User: An arginine on a helix of my target, a bacterial cupin domain-containing protein, is ringed by side chains from a nanobody.

Target: MTYTPHEGPPETELQQTETGKRAAGPGWFVVNAREAPWERLEGGGQATLLEPKQHRFEQLGVNVHVLSPGEPSTKYHGESAQEGFLVISGECTLLVEGAERTLRAWDFFHCPAWTHHAIVGAGDGPCAIVMIGHRPDEEIDYPADPAAASYGAAADPPTNSGREAYADWPESAEVAYQEGWLPQVNRG

Starting nanobody: QVQLVESGGGVVQAGGSLRLSCAASGSTGNIKEMAWYRQAPGNVRRLVAAISVKDGATNYEDSVRGRFTISRDNAENTVSLQMNSLKPEDTAIYYCNVEYYHPAFNIYVGSWGQGTQVTVSS

Predicted structure:
């Protein structure tokens, strides 16, 4: 019947920082992950900083994570939000509800709400993973898990608080992209 | 990252008052909760009071309820702890803490201040 147009947001500017290019506002933007800032969480690998400092993505969180062998991306947990994980390169171990699975490039893990999981880098080099989460994601459970504990990736004691769950991990630091984290894009 | 700077500690007589303040800087748009913890000599660090950024809901340790008031200044990303009717048992290092969403890792983590000493003499 009648078309109802919606106005789209404006493009936001990318600002060069010491560690990479970061969006300045809430509008749309394009940034190459190799040129974005990254955050290194010792014990948890490194991940892209795609969101502007003052404008969290409202509906989907999306980041690229890179894990060295043995590095967990998070503590073992489940949350109220659905997540999805797509492996881009390398290998990782998925710990999920008492099971263990090896994931490789182009494997996809569908993670419904309250599925308890942790992902740990494996193989002989970095594992790159796109991690996607629905928002809001305000409820979380950090149960005990012996397999995750062997990687330093389980809360002890169990908790619903990230503050408590990650108290034994050191502070994260913003870093620039390091060559070798992501697969080569140019073969020339 | 969120950086925290505490102020307002000191020495006070029992029955007196102190006001602690903590300013947050850095990626403050992702703060979920601001809190004060304390650690007495030989003890573990324990929650004193917390305030939710979203709705202002507060939570207090039983021993300070009615004597301490936590408050937050929205514009300044500052949390304060008004401590009245102080007792020698309140002597401790007081730490500011925030729980914030870390967008790189899609997790909630804490960040701690360096602490400020409160000493209550009898």
């Amino acid at each position: 019947m009648t078309y109802t147009p919606h106005e789209g947001p404006p493009e936001t500017e990318l600002q060069q920082t010491e560690t990479g290019k970061r969006a300045a506002g809430p509008g749309w933007f394009v940034v190459n992950a190799r040129e974005a800032p990254w955050e290194r969480l010792e014990g948890g690998g490194q991940a892209t900083l795609l969101e502007p400092k003052q404008h969290r993505f409202e509906q989907l969180g999306v980041n690229v994570h890179v894990l060295s062998p043995g590095e967990p991306s998070t503590k073992y947990h489940g949350e109220s939000a659905q997540e999805g994980f797509l492996v881009i390169s390398g290998e990782c171990t998925l710990l999920v509800e008492g099971a263990e699975r090896t994931l490789r490039a182009w494997d996809f893990f569908h993670c419904p709400a309250w599925t308890h999981h942790a992902i740990v880098g494996a193989g002989d080099g970095p594992c790159a993973i796109v991690m996607i989460g629905h928002r809001p994601d305000e409820e979380i459970d950090y149960p005990a898990d012996p397999a995750a504990a062997s990687y330093g990736a389980a809360a002890d004691p169990p908790t619903n608080s990230g503050r408590e769950a990650y108290a034994d991990w050191p502070e994260s630091a913003e870093v620039a992209y390091q060559e070798g984290w992501l697969p080569q894009v140019n073969r020339g | 990252q969120v950086q925290l700077v505490e102020s307002g500690g000191g020495v006070v007589q029992a029955g007196g008052s102190l006001r602690l303040s903590c300013a947050a800087s850095g990626s403050t748009g992702n703060i979920k909760e601001m809190a004060w913890y304390r650690q007495a000599p030989g003890n573990v660090r324990r929650l004193v009071a917390a305030i939710s950024v979203k709705d202002g809901a507060t939570n207090y340790e039983d021993s300070v309820r009615g004597r301490f008031t936590i408050s937050r200044d929205n514009a300044e990303n500052t949390v304060s702890l008004q401590m009245n009717s102080l007792k020698p048992e309140d002597t401790a290092i007081y730490y500011c803490n925030v729980e914030y969403y870390h967008p790189a890792f899609n997790i909630y983590v804490g960040s701690w201040g360096q602490g400020t000493q409160v000493t209550v003499s009898s």

How do the two meet?

Expert: That arginine is the target's Arg163, surrounded by the binder's Glu33, Tyr37, Asn97 and Glu99. The rest of CDR3 reaches across neighbouring target strands and loops. All structures and binding changes here come from a model's assessment of each variant's interface, not from measurement. Numbering runs sequentially along each chain, without an antibody scheme.

User: What do the CDR3 swaps Y101N and V109Y do?

Expert: Together they are predicted to impair binding severely. Tyr101 lies against the target's Arg56 and Arg135, hydrogen bonding to the latter, and Val109 rests on the target's Tyr166. The variant has no reliable pose, so neither swap can be singled out. The start remains the incumbent, the best design so far.

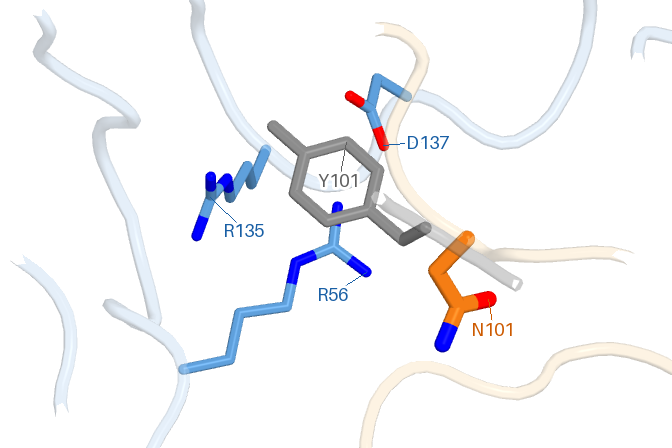
Y101N laid onto the earlier pose near target Arg56, Arg135 and Asp137, with the old side chain gray, the new orange and the target blue. These views use one predicted model apiece and draw its polar contacts as dashes; the text goes by what most predictions agree on, which may be fewer bonds.

User: And N106Q, in CDR3?

Expert: It is predicted to improve binding and is kept. Asn106 hydrogen bonds to the target's Asn63, whereas glutamine meets the target's Gly61 and bonds to its Met131 backbone. The extra methylene probably lets the amide reach further.

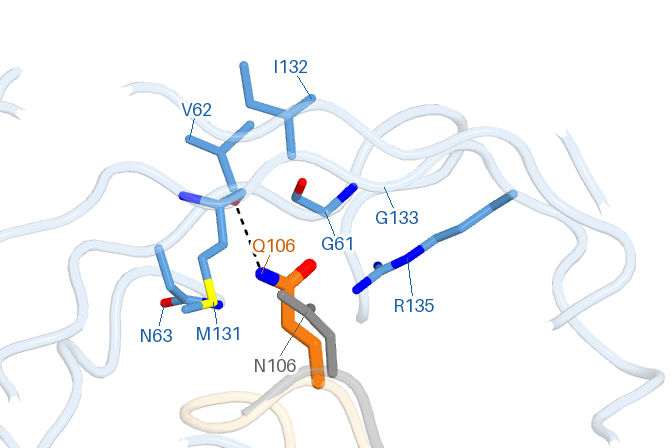
N106Q near target Gly61, Asn63 and Met131.

User: How about G29F in CDR1 with H102N in CDR3?

Expert: The pair is predicted to be advantageous and joins the incumbent. Phe29 replaces a backbone hydrogen bond to the target's Gln54 with packing along its Gln54, His55 and Arg56. Asn102 keeps histidine's bond to the target's Ser172 and restores one to its Glu39, lost with N106Q. This round cannot divide the credit.

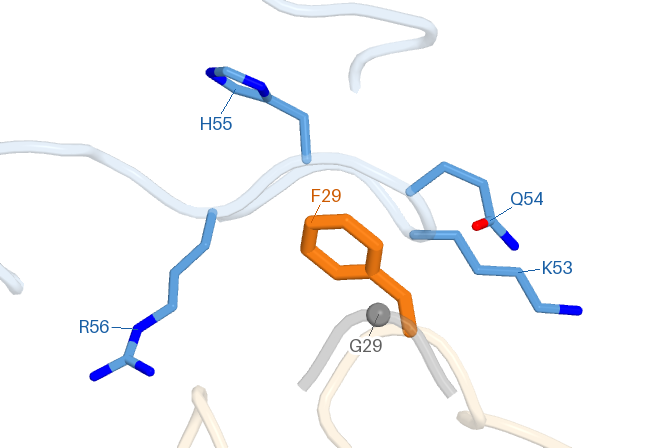
G29F beside target Gln54, His55 and Arg56.

User: What happens with F105K in CDR3?

Expert: Binding is predicted to suffer, so phenylalanine stays. Its ring nestles among the target's Glu39, Leu41, Gly45, Gln46 and Ala47. Lysine instead touches the target's His65 and bonds to its Gly44 and Ser73 backbones, which apparently cannot replace broad nonpolar packing.

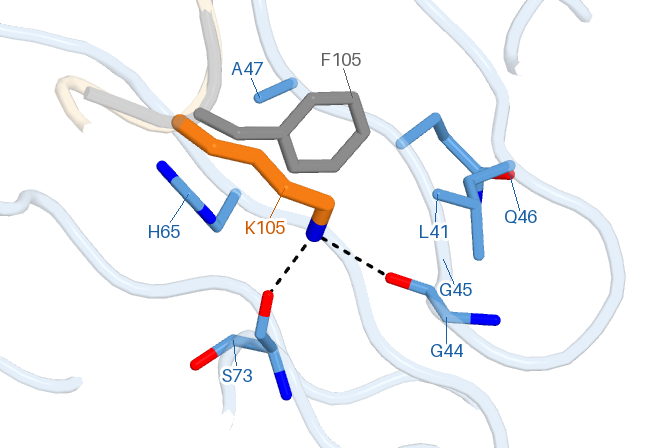
F105K among target Leu41, Gly44, His65 and Ser73.

User: And F105E with G110P, also in CDR3?

Expert: These are predicted to be very damaging and are discarded. No dependable pose emerges. Glutamate could bring charge into the ring's pocket, while proline could constrain the backbone where Gly110 grazes the target's Arg163 and Glu171.

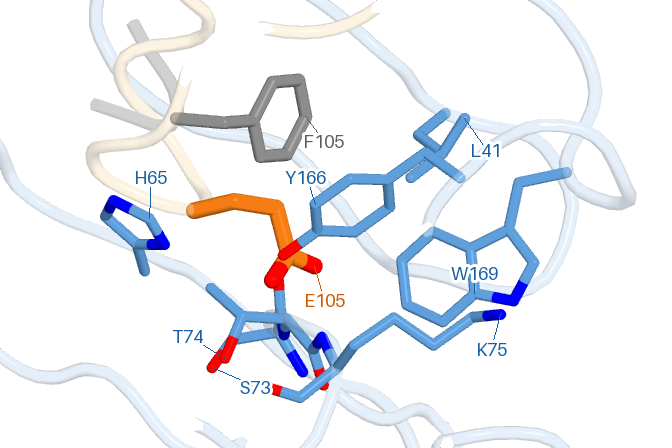
F105E laid onto the earlier pose near target Leu41, His65 and Ser73.

User: What about F105Y with A35P in CDR1?

Expert: The prediction is severely impaired binding, so the incumbent stands. Again the pose is uncertain. Tyrosine adds a hydroxyl to the packed ring, and Ala35 only brushes the target's Arg163, but proline could disturb the nanobody's fold. Either might be responsible.

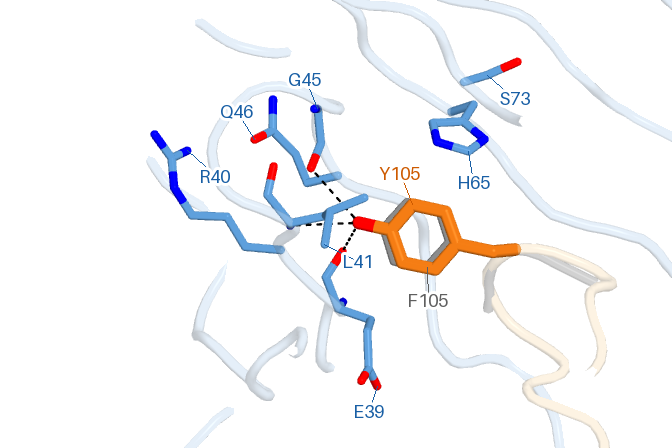
F105Y near target Glu39, Leu41 and His65.

User: What do T28V and N30G do in CDR1?

Expert: They are predicted to be tolerated, with about the same binding, and are not adopted. Position 28 has no lasting target contact either way, and glycine gives up only Asn30's faint touch on the target's Arg56.

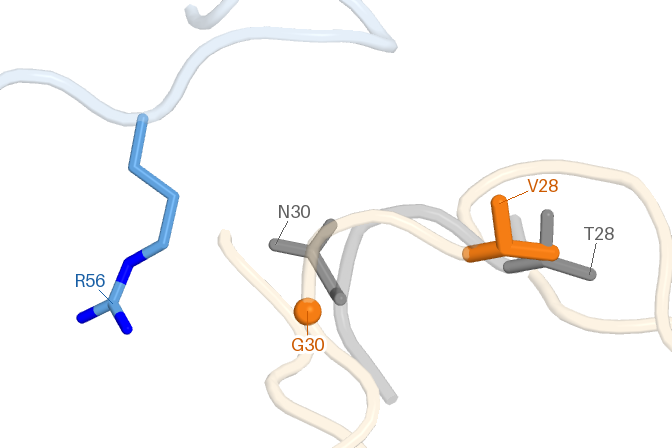
T28V and N30G with target Arg56.

User: And E33A, in CDR1?

Expert: This swap is predicted to impair binding and is dropped. Glu33 forms a salt bridge with the target's Arg163, which alanine hardly reaches. The binder's Tyr37 gains a hydrogen bond to that arginine, but this seems a poor substitute for the opposite charge.

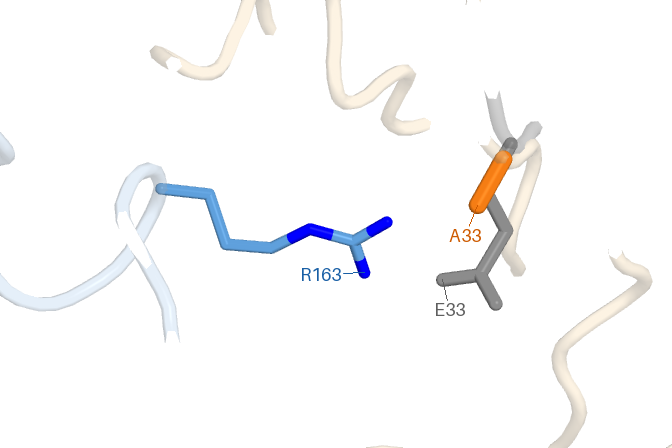
E33A beside target Arg163.

User: How do P103L and S111H fare in CDR3?

Expert: They are predicted to improve binding, and both enter the incumbent. Pro103's backbone bond to the target's Asn63 gives way to leucine packing on its Glu51 and Arg56. His111 preserves serine's bond to the target's Glu171, and the binder's Gln106 gains bonds to the target's Glu51 and Val62 backbone. Leucine's larger surface may help, though neither swap is isolated.

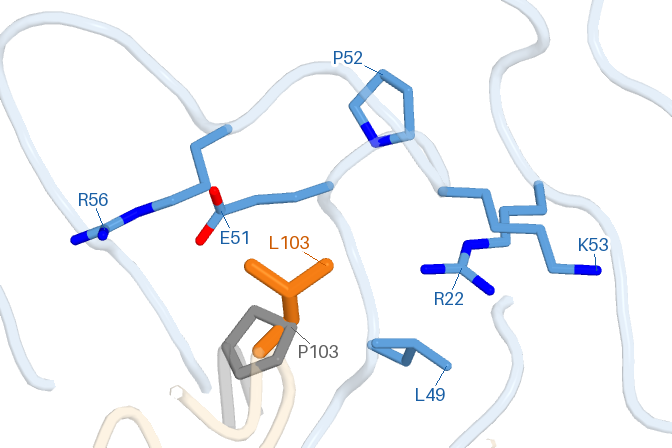
P103L near target Leu49, Glu51 and Arg56.

User: What about E99H with V109L, both in CDR3?

Expert: The combination is predicted to be damaging and is set aside. Glu99 bonds to the target's Gly162 and Arg163 backbone, whereas histidine merely leans on the arginine. Leu109 shifts from the target's Tyr166 to its Leu41. The binder's Tyr37 and Asn97 also lose Arg163, suggesting that the whole cluster loosens.

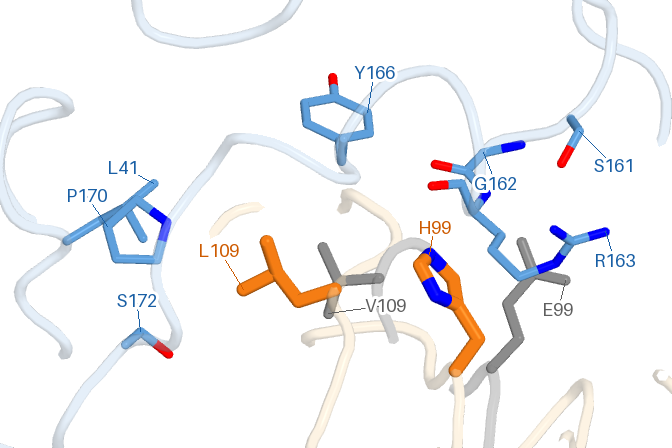
E99H and V109L near target Leu41, Gly162, Arg163 and Tyr166.

User: And F29G in CDR1 with Y108E in CDR3?

Expert: Predicted binding falls, leaving the incumbent unchanged. Glycine loses Phe29's packing on the target's Gln54. Position 108 only skims the target's Gly162, Arg163 and Tyr166 with either side chain, but the binder's Tyr101 loses its bond to the target's Arg135. The contacts do not settle which swap matters.

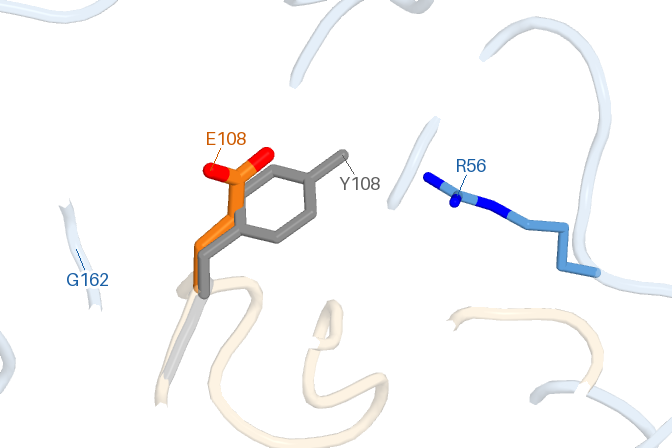
Y108E near target Arg56 and Gly162.

User: What do N97D and N102L do in CDR3?

Expert: They are predicted to impair binding and are not kept. Asp97 turns a hydrogen bond with the target's Arg163 into a salt bridge, yet the binder's Glu99 loses its bonds to the target backbone. Leu102 packs against the target's Glu39, Leu41 and Ser172 but cannot hydrogen bond as asparagine does. Either loss could outweigh the new charge pair.

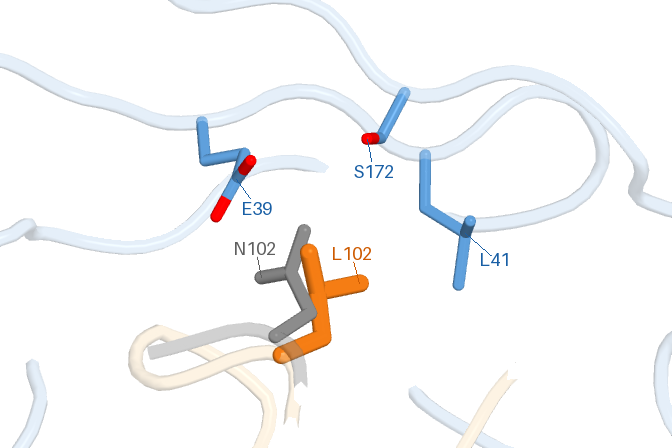
N102L among target Glu39, Leu41 and Ser172.

User: And Y101V alone, in CDR3?

Expert: It is predicted to be damaging, so tyrosine remains. Valine still touches the target's Arg56 but loses both packing and hydrogen bonding with its Arg135. A long aromatic side chain with a hydroxyl seems better suited to spanning these arginines.

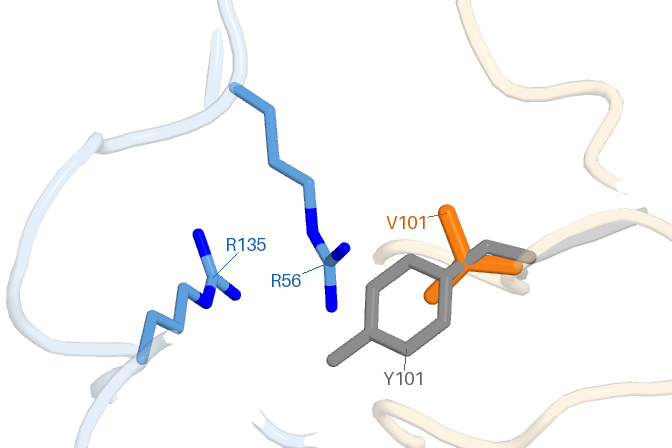
Y101V beside target Arg56 and Arg135.

User: How about K54H in CDR2 with N97F in CDR3?

Expert: The model predicts a large loss of binding, and both are rejected. Histidine forfeits Lys54's salt bridge with the target's Glu138. Phe97 touches the target's Arg163 without asparagine's hydrogen bond, and the binder's Tyr37 and Glu99 also lose contacts there. Crowding may contribute, but the two effects cannot be separated.

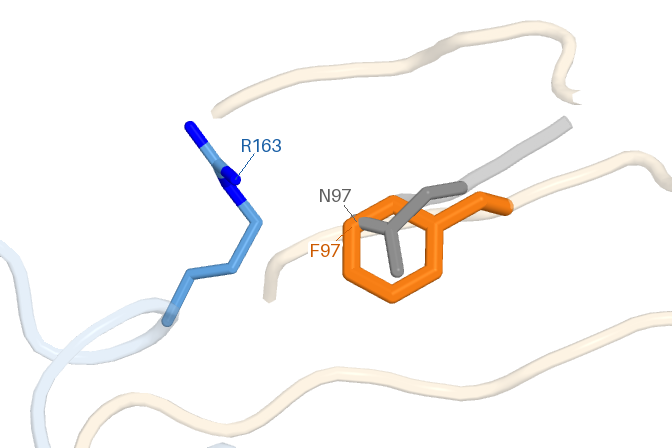
N97F beside target Arg163.

User: What does F29G do by itself in CDR1?

Expert: It is predicted to be tolerated, with little change, so the incumbent keeps Phe29. Packing on the target's Gln54 fades to a light touch, apparently at little cost. That points to Y108E as the likelier cause of the earlier paired loss, and hints that H102N mattered more than G29F in their joint gain.

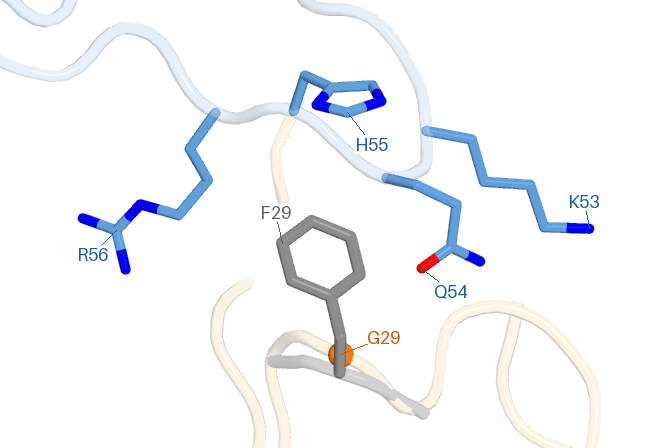
F29G beside target Gln54, His55 and Arg56.

User: Which design is best overall?

Expert: The incumbent, carrying G29F, H102N, P103L, N106Q and S111H. It is predicted to bind far better than the start, with moderate confidence in the modelled interface.

Final nanobody: QVQLVESGGGVVQAGGSLRLSCAASGSTFNIKEMAWYRQAPGNVRRLVAAISVKDGATNYEDSVRGRFTISRDNAENTVSLQMNSLKPEDTAIYYCNVEYYNLAFQIYVGHWGQGTQVTVSS

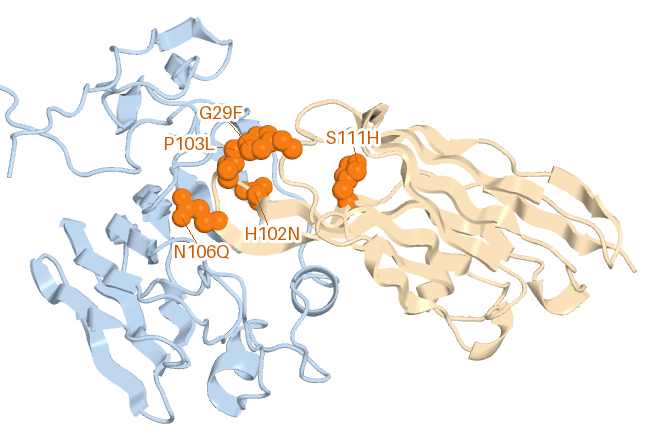
The final complex, with the target pale blue, the binder pale orange and side chains that differ from the start as orange spheres.

User: So what does this target want from a binder?

Expert: The predictions favor a polar cluster around the target's Arg163, with an acid at binder position 33 and, on evidence from paired swaps, Asn97 and Glu99. In CDR3, they favor Tyr101 across the target's Arg56 and Arg135, Phe105 against its Leu41 and Ala47, and glutamine's longer amide at 106.

Support for the binder's Asn102, Leu103, Tyr108, Val109, His111 and Lys54 is less direct, since each changes only alongside another swap. Binder positions 28 to 30 look permissive.

The predictions argue against removing the acid at 33, shrinking the ring at 101 or putting charge at 105. More tentatively, they discourage proline at 35 or 110, bulk at 97 and an acid at 108.